# Substitutions in a minibinder against a sigma-70 factor

The target is a DNA-directed RNA polymerase sigma-70 factor from Prolixibacteraceae, or possibly one domain of it. The binding site is mostly helical and mixes hydrophobic, polar and charged residues.

Target sequence: MEFPANNELISQIKKGEYKAFEVLFGRFWERLYAFSFKMTSDRELSQNIVQDIFIDVWERRHVLEIRNIESYLFKAVKFQVFNYYRDRKMNREVLQDRFEDYTLEHQEKLNHDLLSRLEESLRKLPEKRGVIFRMSKIQNLPVDEIACQLNLSRQTVKNQLSQAFKQLKADLHES

Starting binder, 77 residues in three helices: PMTPDEYFQLLREAKRRYYRRLAEARRRGDREGERRAKEEYVREQERITREYMRSLGLEAQRGFVYYPLIHEILYEQ

A model of the two together, with the target as the first chain:
């Protein structure tokens, strides 16, 4: 299904309008990352692929001919993943199986369900464990800083994070 | 607010630092150093992208924060 105003976004991006790029980035970043990650299981590679795609769209905006931005972006991900594994001589049949297992509509539903389930699981964490987890994984604070701010030992923080991961993993598998 | 050009420059700088650290670790045969360099780079990319999203008023986007986290929960431990 086409997004309303996608053709307008492309036109505005070609004119160099930062706001149009902001809308495109916010609309597609997480979807492209989820798709890349499904295909690669690699955080570094997936972030690099998505970043390179947005860099390309912005820097080459004057010469790109994009009729359907959604199709263009998802095809760009597939191309980048294919080239990465081709350069590492991955078996062609394995690559095709990964591509064939993914349909955009099905994966979008699964990803949305996972987001909702994660949010619910986070709410179930004991208060102290939830605070430590969010400081570490949402605020990206190192263990030593969390320990200092909460007046806890480094080991206590690590134990709480380990327990948080175990609880969240169990919840996400059973729901 | 941060511009796209500024965001991309920060990402390029982070990648240059990563490649420098990675090359140094490889020259020494330090495989733990290689792993640490990759982990730090991944965290730095995430921090830069979160800052960019925040500068745009987009930090409330659920999936940006949570998809990398879901994978870590399910597959990396």
């Amino acid at each position: 299904m086409e997004f309303p105003a996608n053709n307008e976004l492309i036109s505005q991006i070609k004119k160099g309008e930062y706001k149009a790029f902001e809308v495109l980035f916010g609309r597609f970043w997480e979807r492209l990352y989820a798709f890349s990650f499904k295909m690669t299981s690699d955080r570094e590679l997936s972030q690099n692929i998505v970043q390179d795609i947005f860099i390309d769209v912005w820097e080459r905006r004057h010469v790109l001919e994009i009729r359907n931005i959604e199709s263009y972006l998802f095809k760009a991900v597939k191309f980048q993943v294919f080239n990465y594994y081709r350069d590492r001589k991955m078996n062609r049949e394995v690559l095709q199986d990964r591509f064939e297992d993914y349909t955009l509509e099905h994966q979008e539903k699964l990803n949305h369900d996972l987001l909702s389930r994660l949010e619910e699981s986070l709410r179930k964490l004991p208060e102290k464990r939830g605070v430590i987890f969010r400081m570490s994984k949402i605020q990206n604070l190192p263990v030593d800083e969390i320990a200092c701010q909460l007046n806890l030992s480094r080991q206590t923080v690590k134990n709480q994070l380990s327990q948080a991961f175990k609880q969240l993993k169990a919840d996400l598998h059973e729901s | 607010p941060m511009t796209p050009d500024e965001y991309f420059q920060l990402l390029r700088e982070a990648k240059r630092r990563y490649y420098r650290r990675l090359a140094e670790a490889r020259r020494r045969g330090d495989r733990e150093g290689e792993r640490r360099a990759k982990e730090e780079y991944v965290r730095e990319q995430e921090r830069i992208t979160r800052e960019y999203m925040r500068s745009l008023g987009l930090e409330a986007q659920r999936g940006f924060v949570y998809y990398p986290l879901i994978h870590e929960i399910l597959y990396e431990q």

All structures and binding outcomes here are computed, not measured. Each variant is built on the best design so far and compared with it.

## F to Y at position 8

In helix 1, binder F8 rests against target F21, F54, I55 and W58. The variant is predicted to bind worse. Tyrosine keeps only I55 of these and hydrogen bonds to target E59, which loses its salt bridge with binder R12. The hydroxyl probably suits this hydrophobic patch poorly.

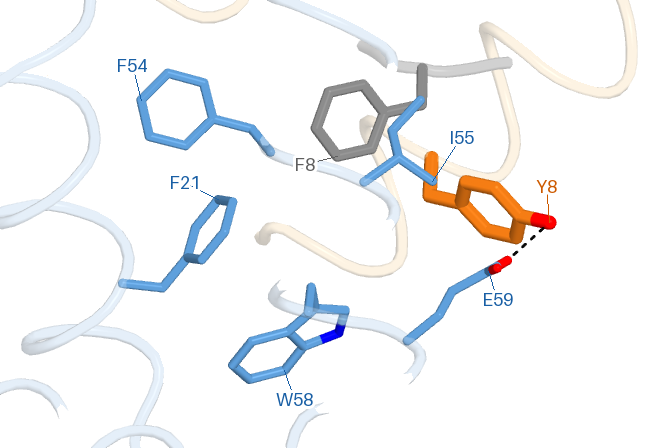
F to Y at position 8 (old side chain gray, new orange), with target F21, F54, I55, W58 and E59 in blue. Here and below, any dashes link polar atoms that lie close in one sampled model; some don't hold up in repeat predictions, and the text doesn't count them.

## R to T at position 43

Binder R43, in helix 2, has no lasting target contact. Predicted binding is essentially unchanged, and arginine stays. Threonine makes no steady contact either, which may explain the tolerance.

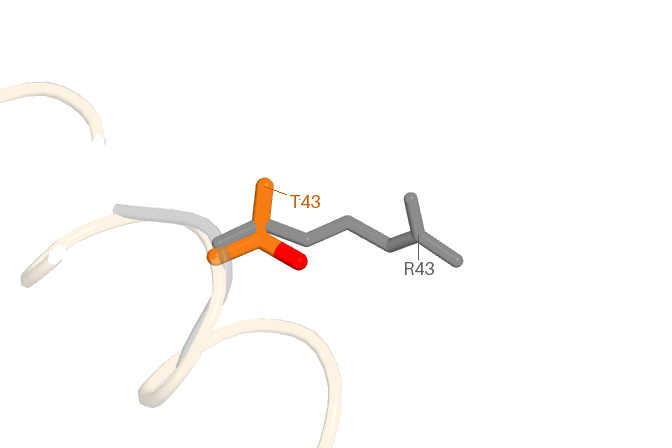
R to T at position 43, with no target residue near enough to draw.

## Y to W at position 66

In helix 3, binder Y66 contacts target L115, L118, E119, L122 and I138. The variant is predicted to bind better and is carried forward. Tryptophan meets target W29 instead. Its larger ring may bury more hydrophobic surface, but the contacts alone do not explain the gain.

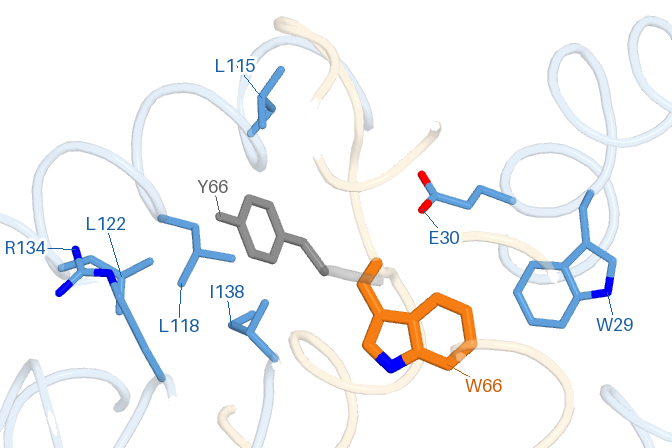
Y to W at position 66, among target W29, E30, L115, L118, L122 and I138.

## F to Y at position 64 and V to S at position 65

In helix 3, binder F64 touches target E30, while binder V65 contacts target L115 and hydrogen bonds to E30 through its backbone. The pair is predicted to bind worse. Both new residues only graze the target. Added polarity may loosen the packing, though neither substitution is tested alone.

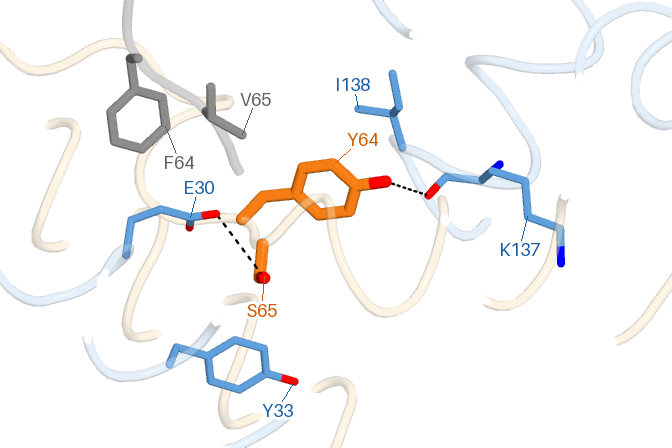
The substitutions at positions 64 and 65, near target E30, Y33, K137 and I138.

## R to P at position 54

Binder R54, in helix 2, makes no steady contact with the target. The variant is predicted to bind far worse, and the complex cannot be modelled reliably. Proline lacks a backbone amide hydrogen and probably disrupts the helix.

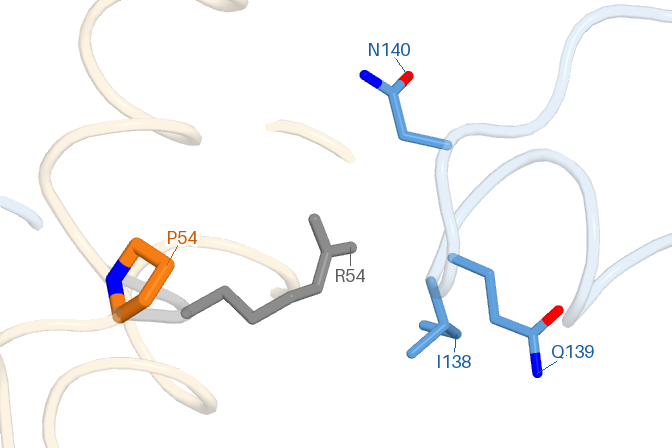
R to P at position 54, near target I138, Q139 and N140.

## Y to K at position 41

In helix 2, binder Y41 brushes target E44 and N48. The variant is predicted to bind about as well and is not kept. Lysine forms a salt bridge with E44, perhaps offset by binder Q45 and E46 losing hydrogen bonds to the target.

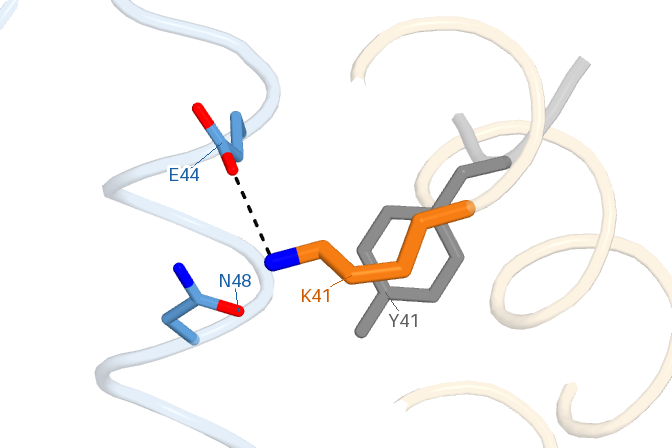
Y to K at position 41, beside target E44 and N48.

## L to Y at position 74

Late in helix 3, binder L74 lies against target L172 and H173. Predicted binding is similar, so leucine remains. Tyrosine retains both partners and adds target L114 and a backbone hydrogen bond to H173, suggesting room for a ring but little benefit.

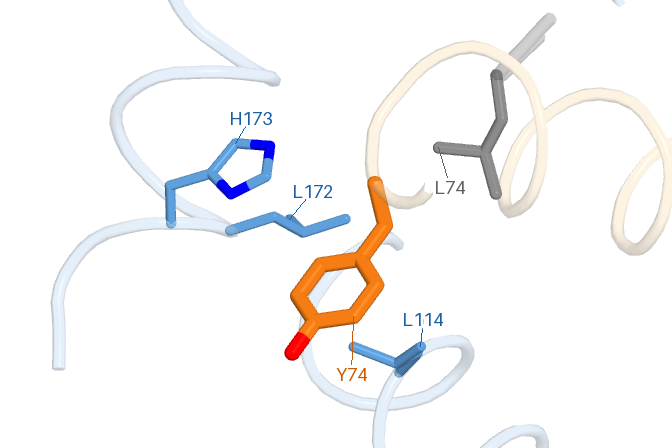
L to Y at position 74, with target L114, L172 and H173.

## Y to D at position 7

In helix 1, binder Y7 leans on target F25. The variant is predicted to bind far worse. Aspartate holds no steady contact, probably being too short and too polar to cover that ring.

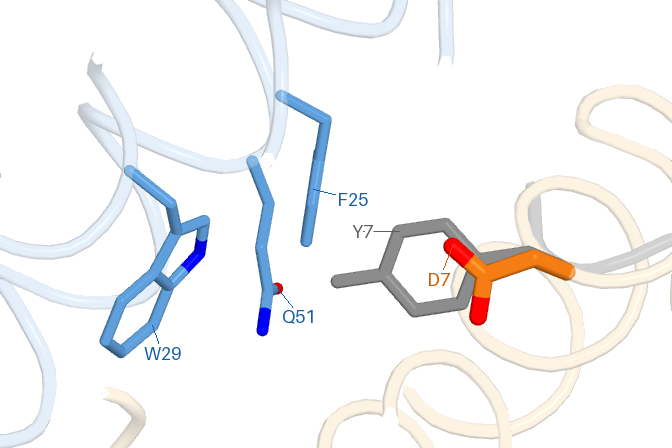
Y to D at position 7, near target F25, W29 and Q51.

## A to Y at position 60 and I to L at position 70

In helix 3, binder A60 has no stable partner, and binder I70 contacts target L114 and L118. This variant is predicted to bind better, and both substitutions are kept. Y60 hydrogen bonds to target Q47, while L70 adds target L115 to its partners. Either the polar bond or the fuller packing could be responsible.

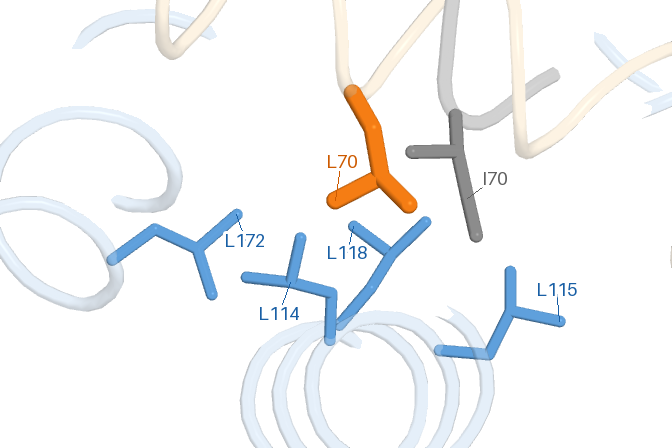
I to L at position 70, with target L114, L115, L118 and L172.

## H to F at position 71 and E to S at position 76

Binder H71, in helix 3, meets target F37, and binder E76, in the final loop, skims target K169. Together the substitutions are predicted to bind far worse. F71 adds target A34, K38 and N111, and the S76 backbone hydrogen bonds to K169. Binder R50 and L58 lose their contacts, so the local gains may cost fit elsewhere; the two effects cannot be separated.

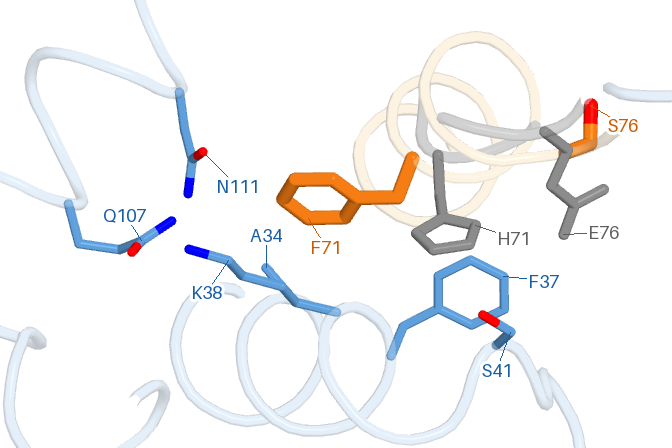
The substitutions at positions 71 and 76, with target A34, F37, K38 and N111.

## L to V at position 70

Binder L70 nestles among target L114, L115 and L118. With valine, the design is predicted to bind worse. The shorter side chain misses L115, as isoleucine did just before its replacement, which suggests that leucine's reach matters.

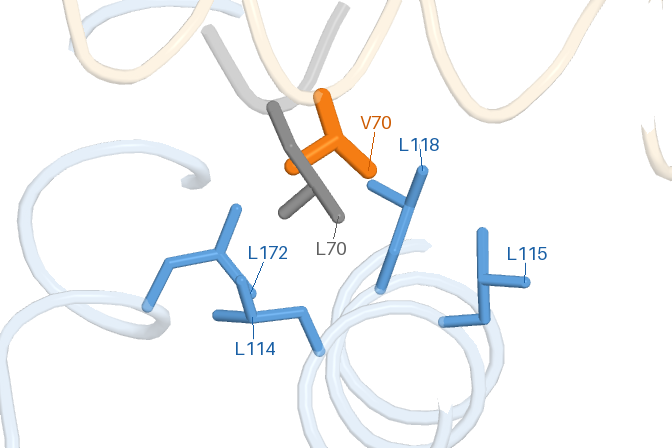
L to V at position 70, facing target L114, L115, L118 and L172.

## L to I at position 74

Binder L74 now contacts target L114 and L172. The variant is predicted to bind far worse. Isoleucine only grazes target L114 and H173. Since leucine and tyrosine both fit, branching next to the backbone is a plausible cause.

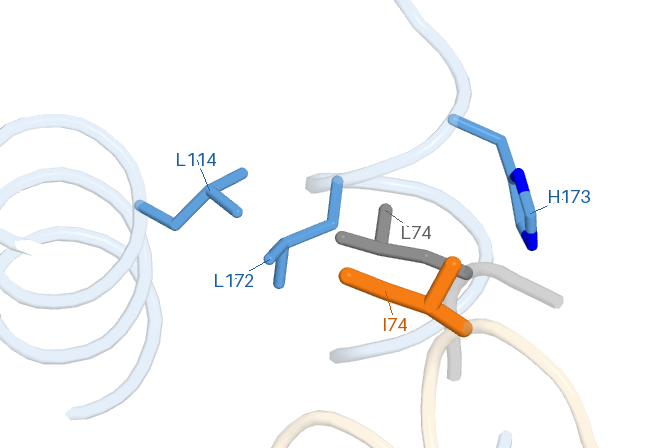
L to I at position 74, beside target L114, L172 and H173.

## P to Y at position 4 and G to F at position 63

Binder P4 starts helix 1 against target Y18, F21 and W58, and binder G63, in helix 3, lightly touches target W29 and Y33. The pair is predicted to bind far worse, with no dependable binding arrangement. Either bulky ring might crowd the interface.

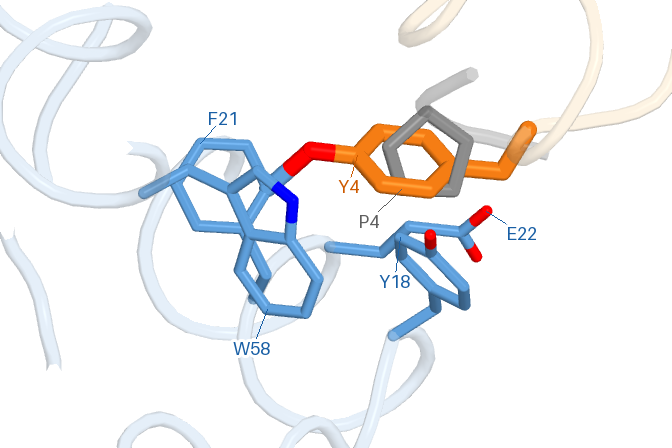
P to Y at position 4, near target Y18, F21, E22 and W58.

## Q to N at position 45

In helix 2, binder Q45 by now only brushes target Q47, N48 and Q51. The variant is predicted to bind better and becomes the best design so far. Asparagine hydrogen bonds to each of them, its shorter side chain apparently placing the amide more favorably.

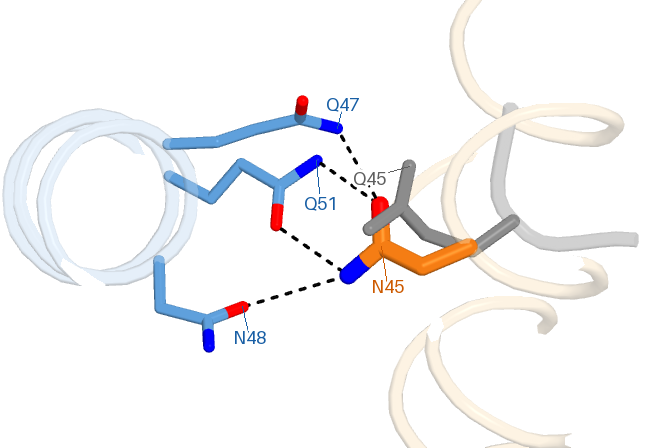
Q to N at position 45, with target Q47, N48 and Q51.

## Y to R at position 60

Binder Y60 lies against target Q47 and hydrogen bonds to it. The variant is predicted to bind far worse. Arginine finds no steady partner, the binder shifts, and its N45 also loses Q47. The tyrosine therefore seems to help hold the binder in place.

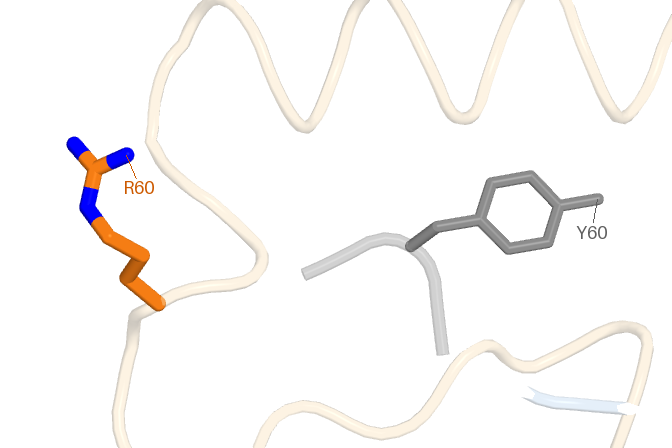
Y to R at position 60, with no target residue within drawing range.

## The final design

The best design carries Q to N at position 45, A to Y at position 60, Y to W at position 66 and I to L at position 70. It is predicted to bind far better than the start, with a confidently modelled interface.

Final sequence: PMTPDEYFQLLREAKRRYYRRLAEARRRGDREGERRAKEEYVRENERITREYMRSLGLEYQRGFVWYPLLHEILYEQ

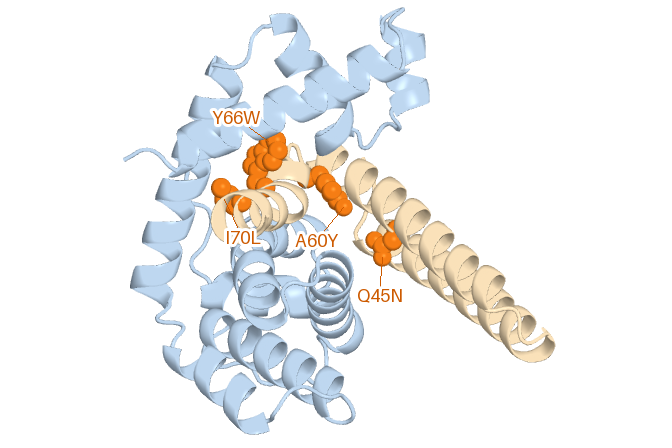
The final complex, with the target pale blue, the binder pale orange and the substituted side chains as orange spheres.

## What the target wants from a binder

The predictions favor hydrophobic anchors at both ends of the binder. In helix 1, F8 covers target F21, F54, I55 and W58, and tyrosine is preferred to aspartate at position 7. In helix 3, W66 finally settles against target L115, L118, L122 and I138. Leucine suits position 70, and leucine or tyrosine position 74, both near target L114.

Between these anchors, the models favor neutral hydrogen bonding: binder N45 to target Q47, N48 and Q51, and binder Y60 to Q47.

They disfavor a hydroxyl on the ring at position 8, proline at 54, arginine at 60, valine at 70 and isoleucine at 74. The combinations tried at binder positions 4 and 63, 64 and 65, and 71 and 76 are also disfavored, but only as pairs.